# Side-chain changes in a minibinder against a DUF4351 protein

A tryptophan is the landmark of this site on the DUF4351 domain-containing protein from Thiorhodovibrio. It shares a helix with two phenylalanines, and a second helical stretch adds aliphatic and charged side chains. A 64-residue minibinder lays two helices across this surface.

Target sequence: MHIIELPKADRLRLTSRQEADLQAWIKFFKHWQEDTTMSAIDSAPVQDAWADLKRISADEDERYRALARERALSDAVTERNFALREGRQEGRKQGQAALLQRLLAKRFGPLDDSTQSRLQTATQEQLEHWSERILDAPTLSAVFDQH

Starting binder: SSPAEQARQRYIRKVRSLQRTLRKAVRAAERLLRAEGDRELLREVQKIQREADGVLSRAIRHAQ

Structure prediction before any mutation:
Amino acid sequence: MHIIELPKADRLRLTSRQEADLQAWIKFFKHWQEDTTMSAIDSAPVQDAWADLKRISADEDERYRALARERALSDAVTERNFALREGRQEGRKQGQAALLQRLLAKRFGPLDDSTQSRLQTATQEQLEHWSERILDAPTLSAVFDQH
Amino acid sequence: SSPAEQARQRYIRKVRSLQRTLRKAVRAAERLLRAEGDRELLREVQKIQREADGVLSRAIRHAQ
């Protein structure tokens, strides 16, 4: 026998309805995600709160899932656009290097393997800088001077 | 205010009213469970109260 079933003097002030409602609330807190258990609770206030909490909780879950889908789509578009930009930049860089190699060979004669490798590994900024110097440089090495 | 804004405010008031109802019910349940010494059920009620309160608070923030 639990002590609570021999009610304290202050518990004897509760009506039978108040006690039943309290027991229904305890079942709610224990079982509110269990539809079968909750459907059996004979308390209008508890049934109303349960229906509202379920609806609000489902709406918040759907909101979260919709946000996650939107974020996944945005990330996929960003990754695709980055890959396309990188591919276009690499193609332009390769074209600049090939053009510069032909111009250097035309002006200064056949290029050795070291010079060809340097052009193939160069950054876009380096290629642009050397392209500007080719017209004025007196020698091949002067084209590549860093300052 | 617009009909959509009025509906939004009614929703917020409903969610807050539910939150108050649940908080009152939890306090009454806590008094009973403490008197009984049922610490396991008391912890369970408190955990579920925090979860429900979190859901309702998020719903209010998102509607504001």

All structures and binding effects here are computed, not measured. Each round makes one change to the running best.

## Round 1: Tyr11Leu

Tyr11Leu ranks far worse than the starting design. On binder helix 1, the tyrosine only grazes target Ile56, yet with leucine the model cannot place the binder reliably. So light a contact does not explain the loss.

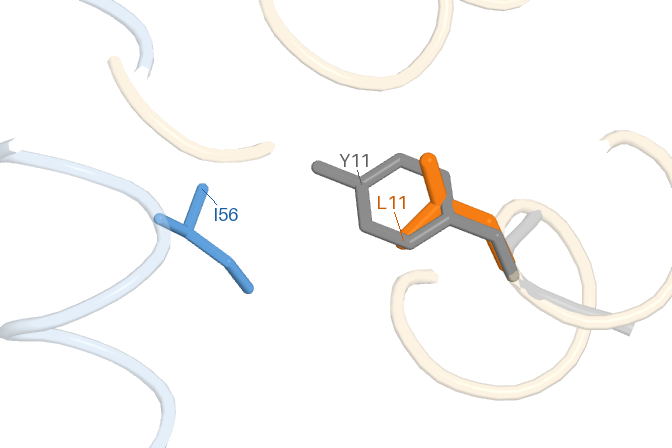
Tyr11Leu laid onto the earlier pose near target Ile56, with the old side chain gray, the new one orange and the target blue. These views use one predicted model apiece and draw its polar contacts as dashes; the text goes by what most predictions agree on, which may be fewer bonds.

## Round 2: Leu18Met

With Leu18Met, the modelled interaction gets much weaker. This helix 1 leucine nestles against target Ala49, Asp52 and Leu53, whereas methionine yields no dependable complex. The spot probably suits a compact, branched side chain better than a long, flexible one.

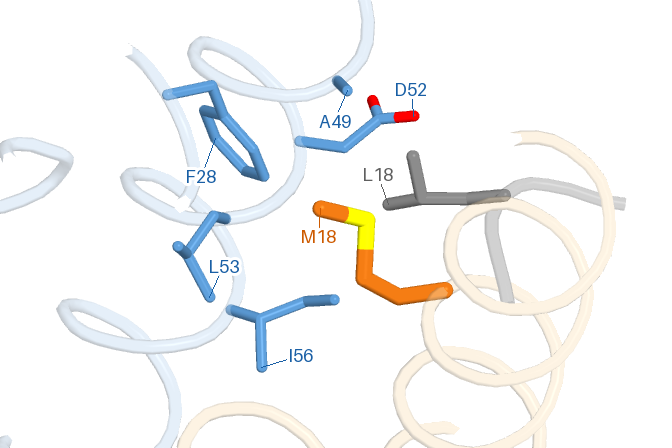
Leu18Met among target Phe28, Ala49, Asp52, Leu53 and Ile56.

## Round 3: Val26Leu

Val26Leu comes out ahead in the prediction and becomes the running best. Both side chains meet target Phe29 from helix 1, but binder Gln49 now touches that ring too. The extra carbon may help the binder close around it.

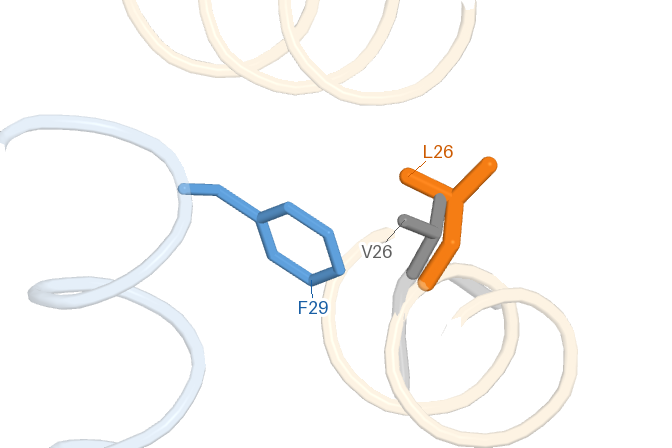
Val26Leu beside target Phe29.

## Round 4: Val15Leu

Val15Leu is predicted to be strongly deleterious. The valine, on helix 1, rests against target Ile56, and with leucine no convincing binding mode emerges. Unlike position 26, this spot seems to lack room for another carbon.

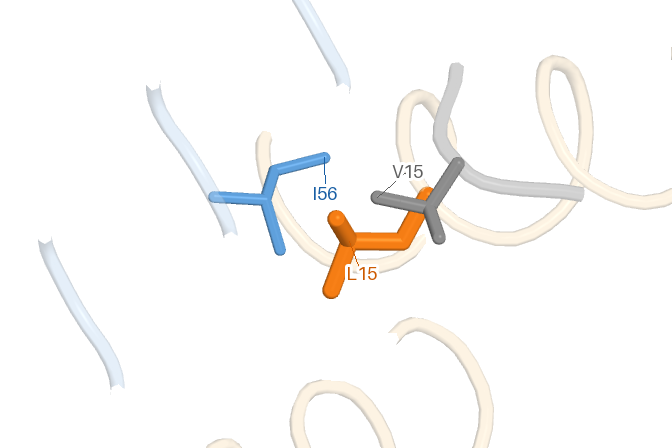
Val15Leu next to target Ile56.

## Round 5: Leu32Tyr

Leu32Tyr ranks better and is carried forward with Leu26. The old helix 1 side chain touches target Leu12 and Leu22. Tyrosine lies against target Leu14, Glu19, Leu22 and Ile26 and hydrogen-bonds to Glu19 and Gln23, while binder Leu41 picks up target Ile26. A ring tipped with a hydroxyl plausibly suits this partly greasy, partly polar patch.

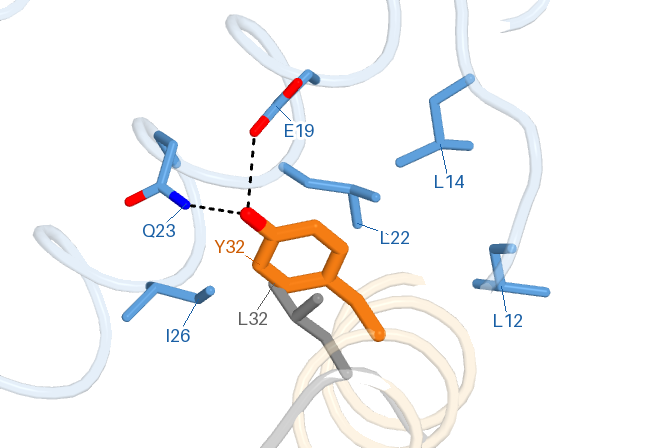
Leu32Tyr with target Leu12, Leu14, Glu19, Leu22, Gln23 and Ile26.

## Round 6: Leu22Phe

Leu22Phe makes the design much less likely to bind, by the model. Binder Leu22, on helix 1, sits against target Trp25, the landmark tryptophan, and Phe28. Phenylalanine keeps both and adds target Ala49 and Leu53, but binder Leu18 loses Leu53. The ring may be crowding its neighbor, so more contacts need not mean a better fit.

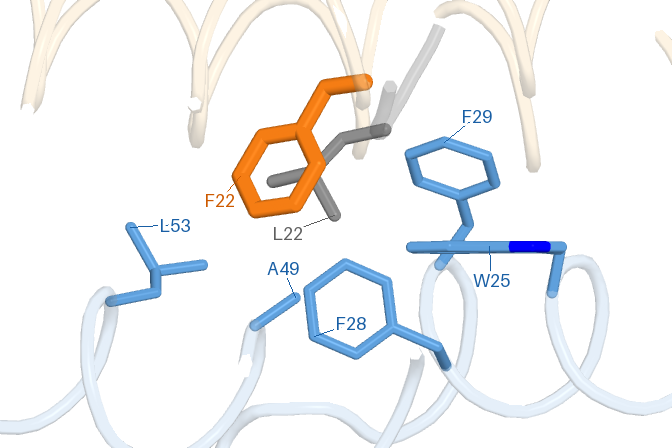
Leu22Phe amid target Trp25, Phe28, Phe29, Ala49 and Leu53.

## Round 7: His62Gln

His62Gln comes out behind in the prediction. Near the end of helix 2, histidine hydrogen-bonds to target Glu60 and Arg63; glutamine still touches Arg63 but makes neither bond. Binder Ala59 also loses Glu60, and a new salt bridge to it from binder Arg58 apparently fails to compensate.

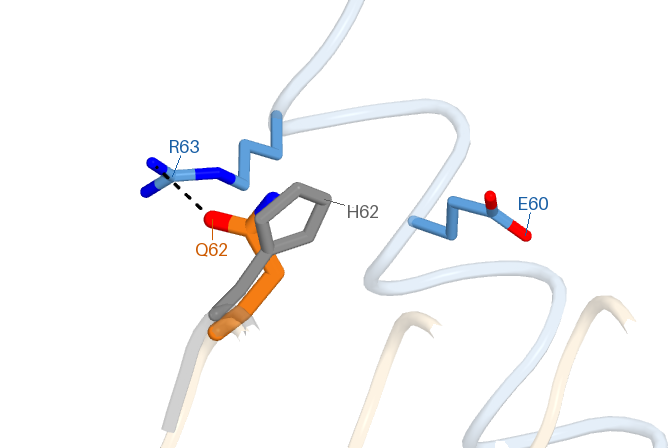
His62Gln facing target Glu60 and Arg63.

## Round 8: Tyr32Lys

Tyr32Lys is predicted to be neutral, so tyrosine stays. Lysine trades the hydrogen bonds for a salt bridge to target Glu19 and still lies along target Leu22 and Ile26. Binder Ala29 replaces Leu41 against Ile26. A long hydrocarbon stem with a charged tip seems able to stand in for the phenol.

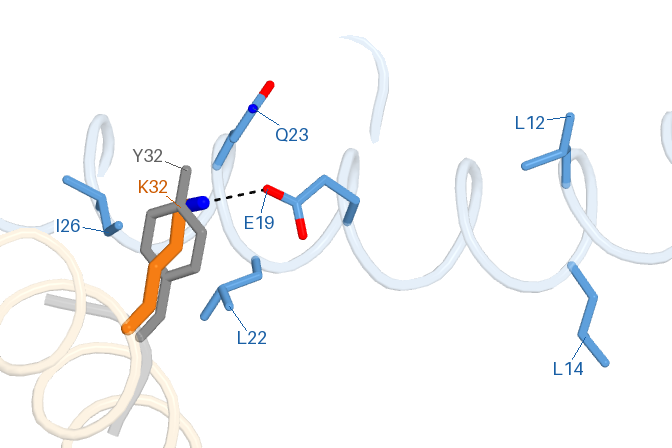
Tyr32Lys near target Glu19, Leu22, Gln23 and Ile26.

## Round 9: Tyr32Ile

Tyr32Ile ranks far worse. Of the tyrosine's partners, isoleucine retains only target Leu22, and binder Leu41 loses target Ile26. Taken together, the residues tried here suggest a need for reach and a polar tip, which tyrosine and lysine have and leucine and isoleucine lack.

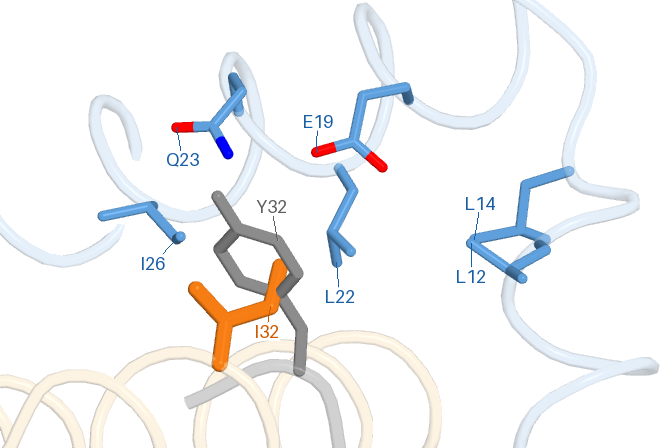
Tyr32Ile with target Leu14, Glu19, Leu22, Gln23 and Ile26.

## Round 10: Val55Glu

The modelled interaction weakens sharply with Val55Glu. Valine contacts target Ser57 from helix 2, while the glutamate variant finds no trustworthy placement. Partly burying a charge, close to target Glu60, is a plausible cause.

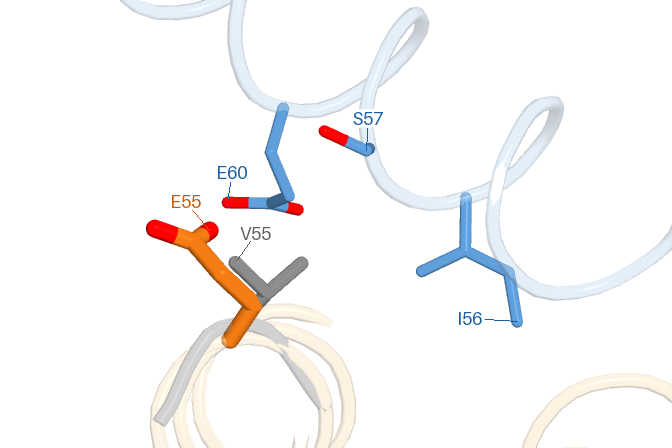
Val55Glu laid onto the earlier pose, with target Ile56, Ser57 and Glu60.

## Round 11: Ala59Lys

Ala59Lys ranks worse. On helix 2, alanine touches target Glu60; lysine forms a salt bridge with it and reaches Ile56. The binder's N-terminal end gains contacts with target Arg63, Ala66 and Glu70, but binder Val15 loses Ile56 and Tyr32 loses target Glu19. The binder seems to shift, at a cost to its established contacts.

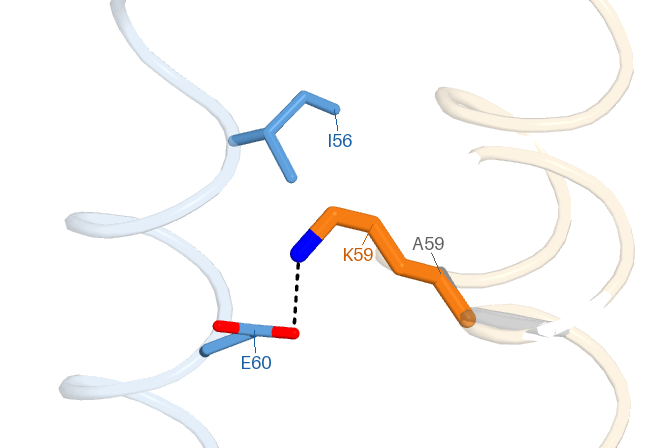
Ala59Lys by target Ile56 and Glu60, with the old binder laid onto the new pose.

## Round 12: Leu56Phe

Leu56Phe falls far behind in the prediction. The binder's leucine, on helix 2, fits against target Leu53 and Ile56, and phenylalanine leaves the docking uncertain. A rigid ring is probably too bulky for this aliphatic seam.

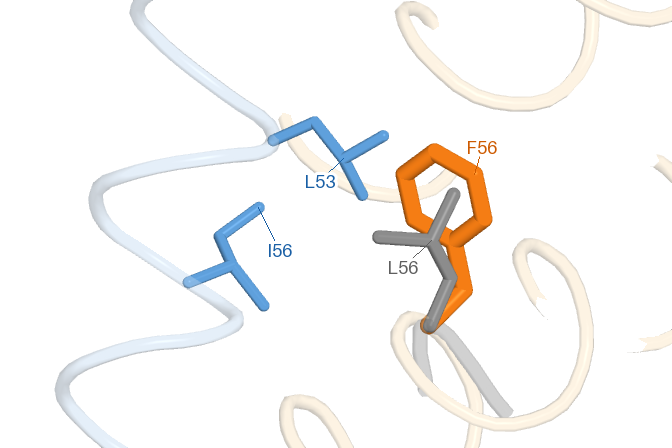
Leu56Phe laid onto the earlier pose, beside target Leu53 and Ile56.

## Round 13: Leu22Val

Leu22Val is predicted to be deleterious. Valine keeps target Phe28 and gains Phe29 but lets go of Trp25, while binder Val55 gains target Ile56. With both a larger and a smaller residue ranking lower, leucine looks like the best-fitting size.

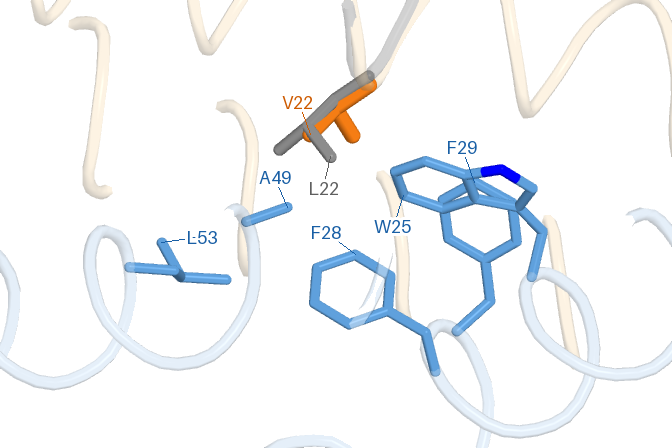
Leu22Val among target Trp25, Phe28 and Phe29.

## Round 14: Ile48Gly

With Ile48Gly the modelled interaction gets stronger, giving a new running best. Isoleucine leans on target Phe29; glycine instead makes a backbone hydrogen bond to target Trp32, in a loop. Along binder helix 2, Val45 gains target Ile26, Val55 gains Leu53, and Glu51 hydrogen-bonds to target Gln33. Glycine usually destabilizes a helix, but here shedding bulk may let the helix settle closer.

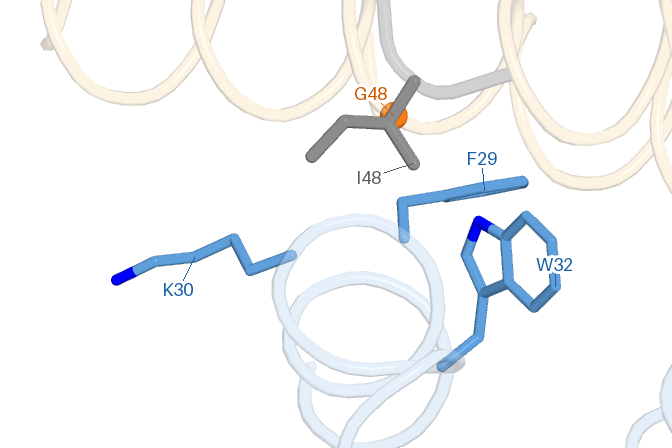
Ile48Gly with target Phe29, Lys30 and Trp32.

## Round 15: Ala59Asn

Ala59Asn ranks about level, and alanine is retained. Asparagine exchanges the contact with target Glu60 for one with Ile56 and a hydrogen bond to Arg63. Binder Arg58 gains a salt bridge to Glu60 as His62 loses its bond there, so gains and losses may cancel.

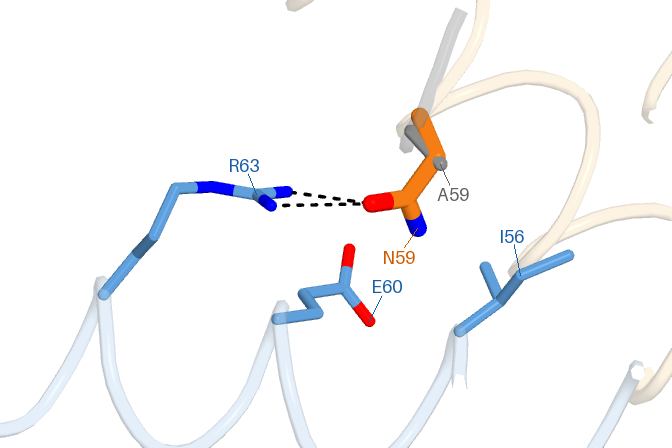
Ala59Asn near target Ile56, Glu60 and Arg63.

## Round 16: Glu36Trp

Glu36Trp leaves the modelled interaction essentially unchanged and is not kept. The helix 1 glutamate forms a salt bridge with target Arg11, whereas tryptophan merely brushes target Pro7 and Ala9. Neither arrangement appears to contribute much.

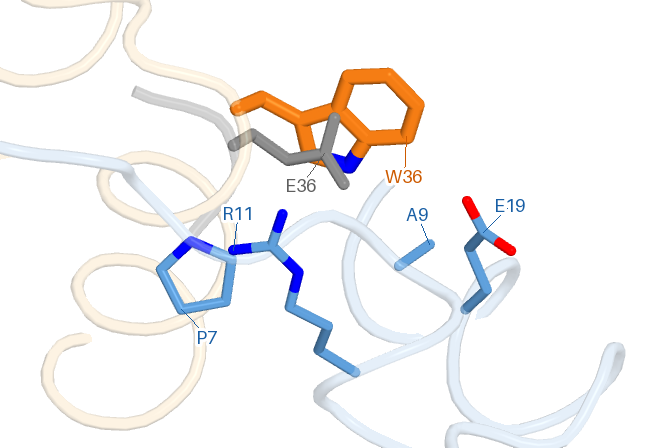
Glu36Trp with target Pro7, Ala9, Arg11 and Glu19.

## Round 17: Ala25Gly

Ala25Gly is about as likely to bind, by the model, so the running best stands. Alanine, on helix 1, tucks against target Trp25 and Phe29, which glycine scarcely reaches. Hydrogen bonds from binder Tyr32, Gly48 and Glu51 to target Gln23, Trp32 and Gln33, respectively, also vanish. This hints that Gly48 helps more through fit than through its hydrogen bond.

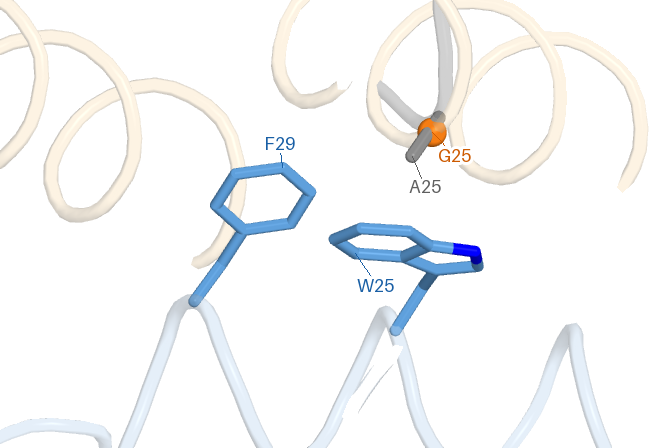
Ala25Gly opposite target Trp25 and Phe29.

## Val26Leu/Leu32Tyr/Ile48Gly

The best design overall carries Val26Leu/Leu32Tyr/Ile48Gly. It ranks far better than the start, and its interface is predicted with confidence.

Final binder: SSPAEQARQRYIRKVRSLQRTLRKALRAAERYLRAEGDRELLREVQKGQREADGVLSRAIRHAQ

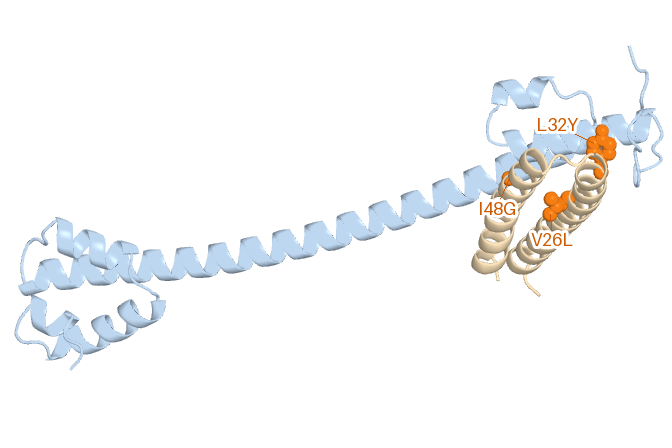
The final complex, with the target pale blue, the binder pale orange and the side chains that differ from the start as orange spheres.

## What this target wants from a binder

The predictions favor a closely sized aliphatic core. Binder Leu22 and Leu26 cover the target's aromatic cluster of Trp25, Phe28 and Phe29, while binder Val15, Leu18, Val55 and Leu56 line the target helix bearing Leu53 and Ile56. At binder position 48, glycine is preferred to isoleucine.

Toward the edges, they favor a long, polar-tipped residue at binder position 32, tyrosine or lysine, that crosses target Leu22 and Ile26 to reach Glu19. Histidine is preferred at 62, pairing with target Glu60 and Arg63, and alanine or asparagine at 59. Binder Tyr11 is also favored over leucine, for reasons its contacts leave open, while positions 25 and 36 tolerate the changes tried.

By the model, the things to avoid in the binder are extra bulk at 15, 22 or 56, methionine at 18, valine at 22, a short hydrophobic residue at 32, glutamate at 55 and lysine at 59.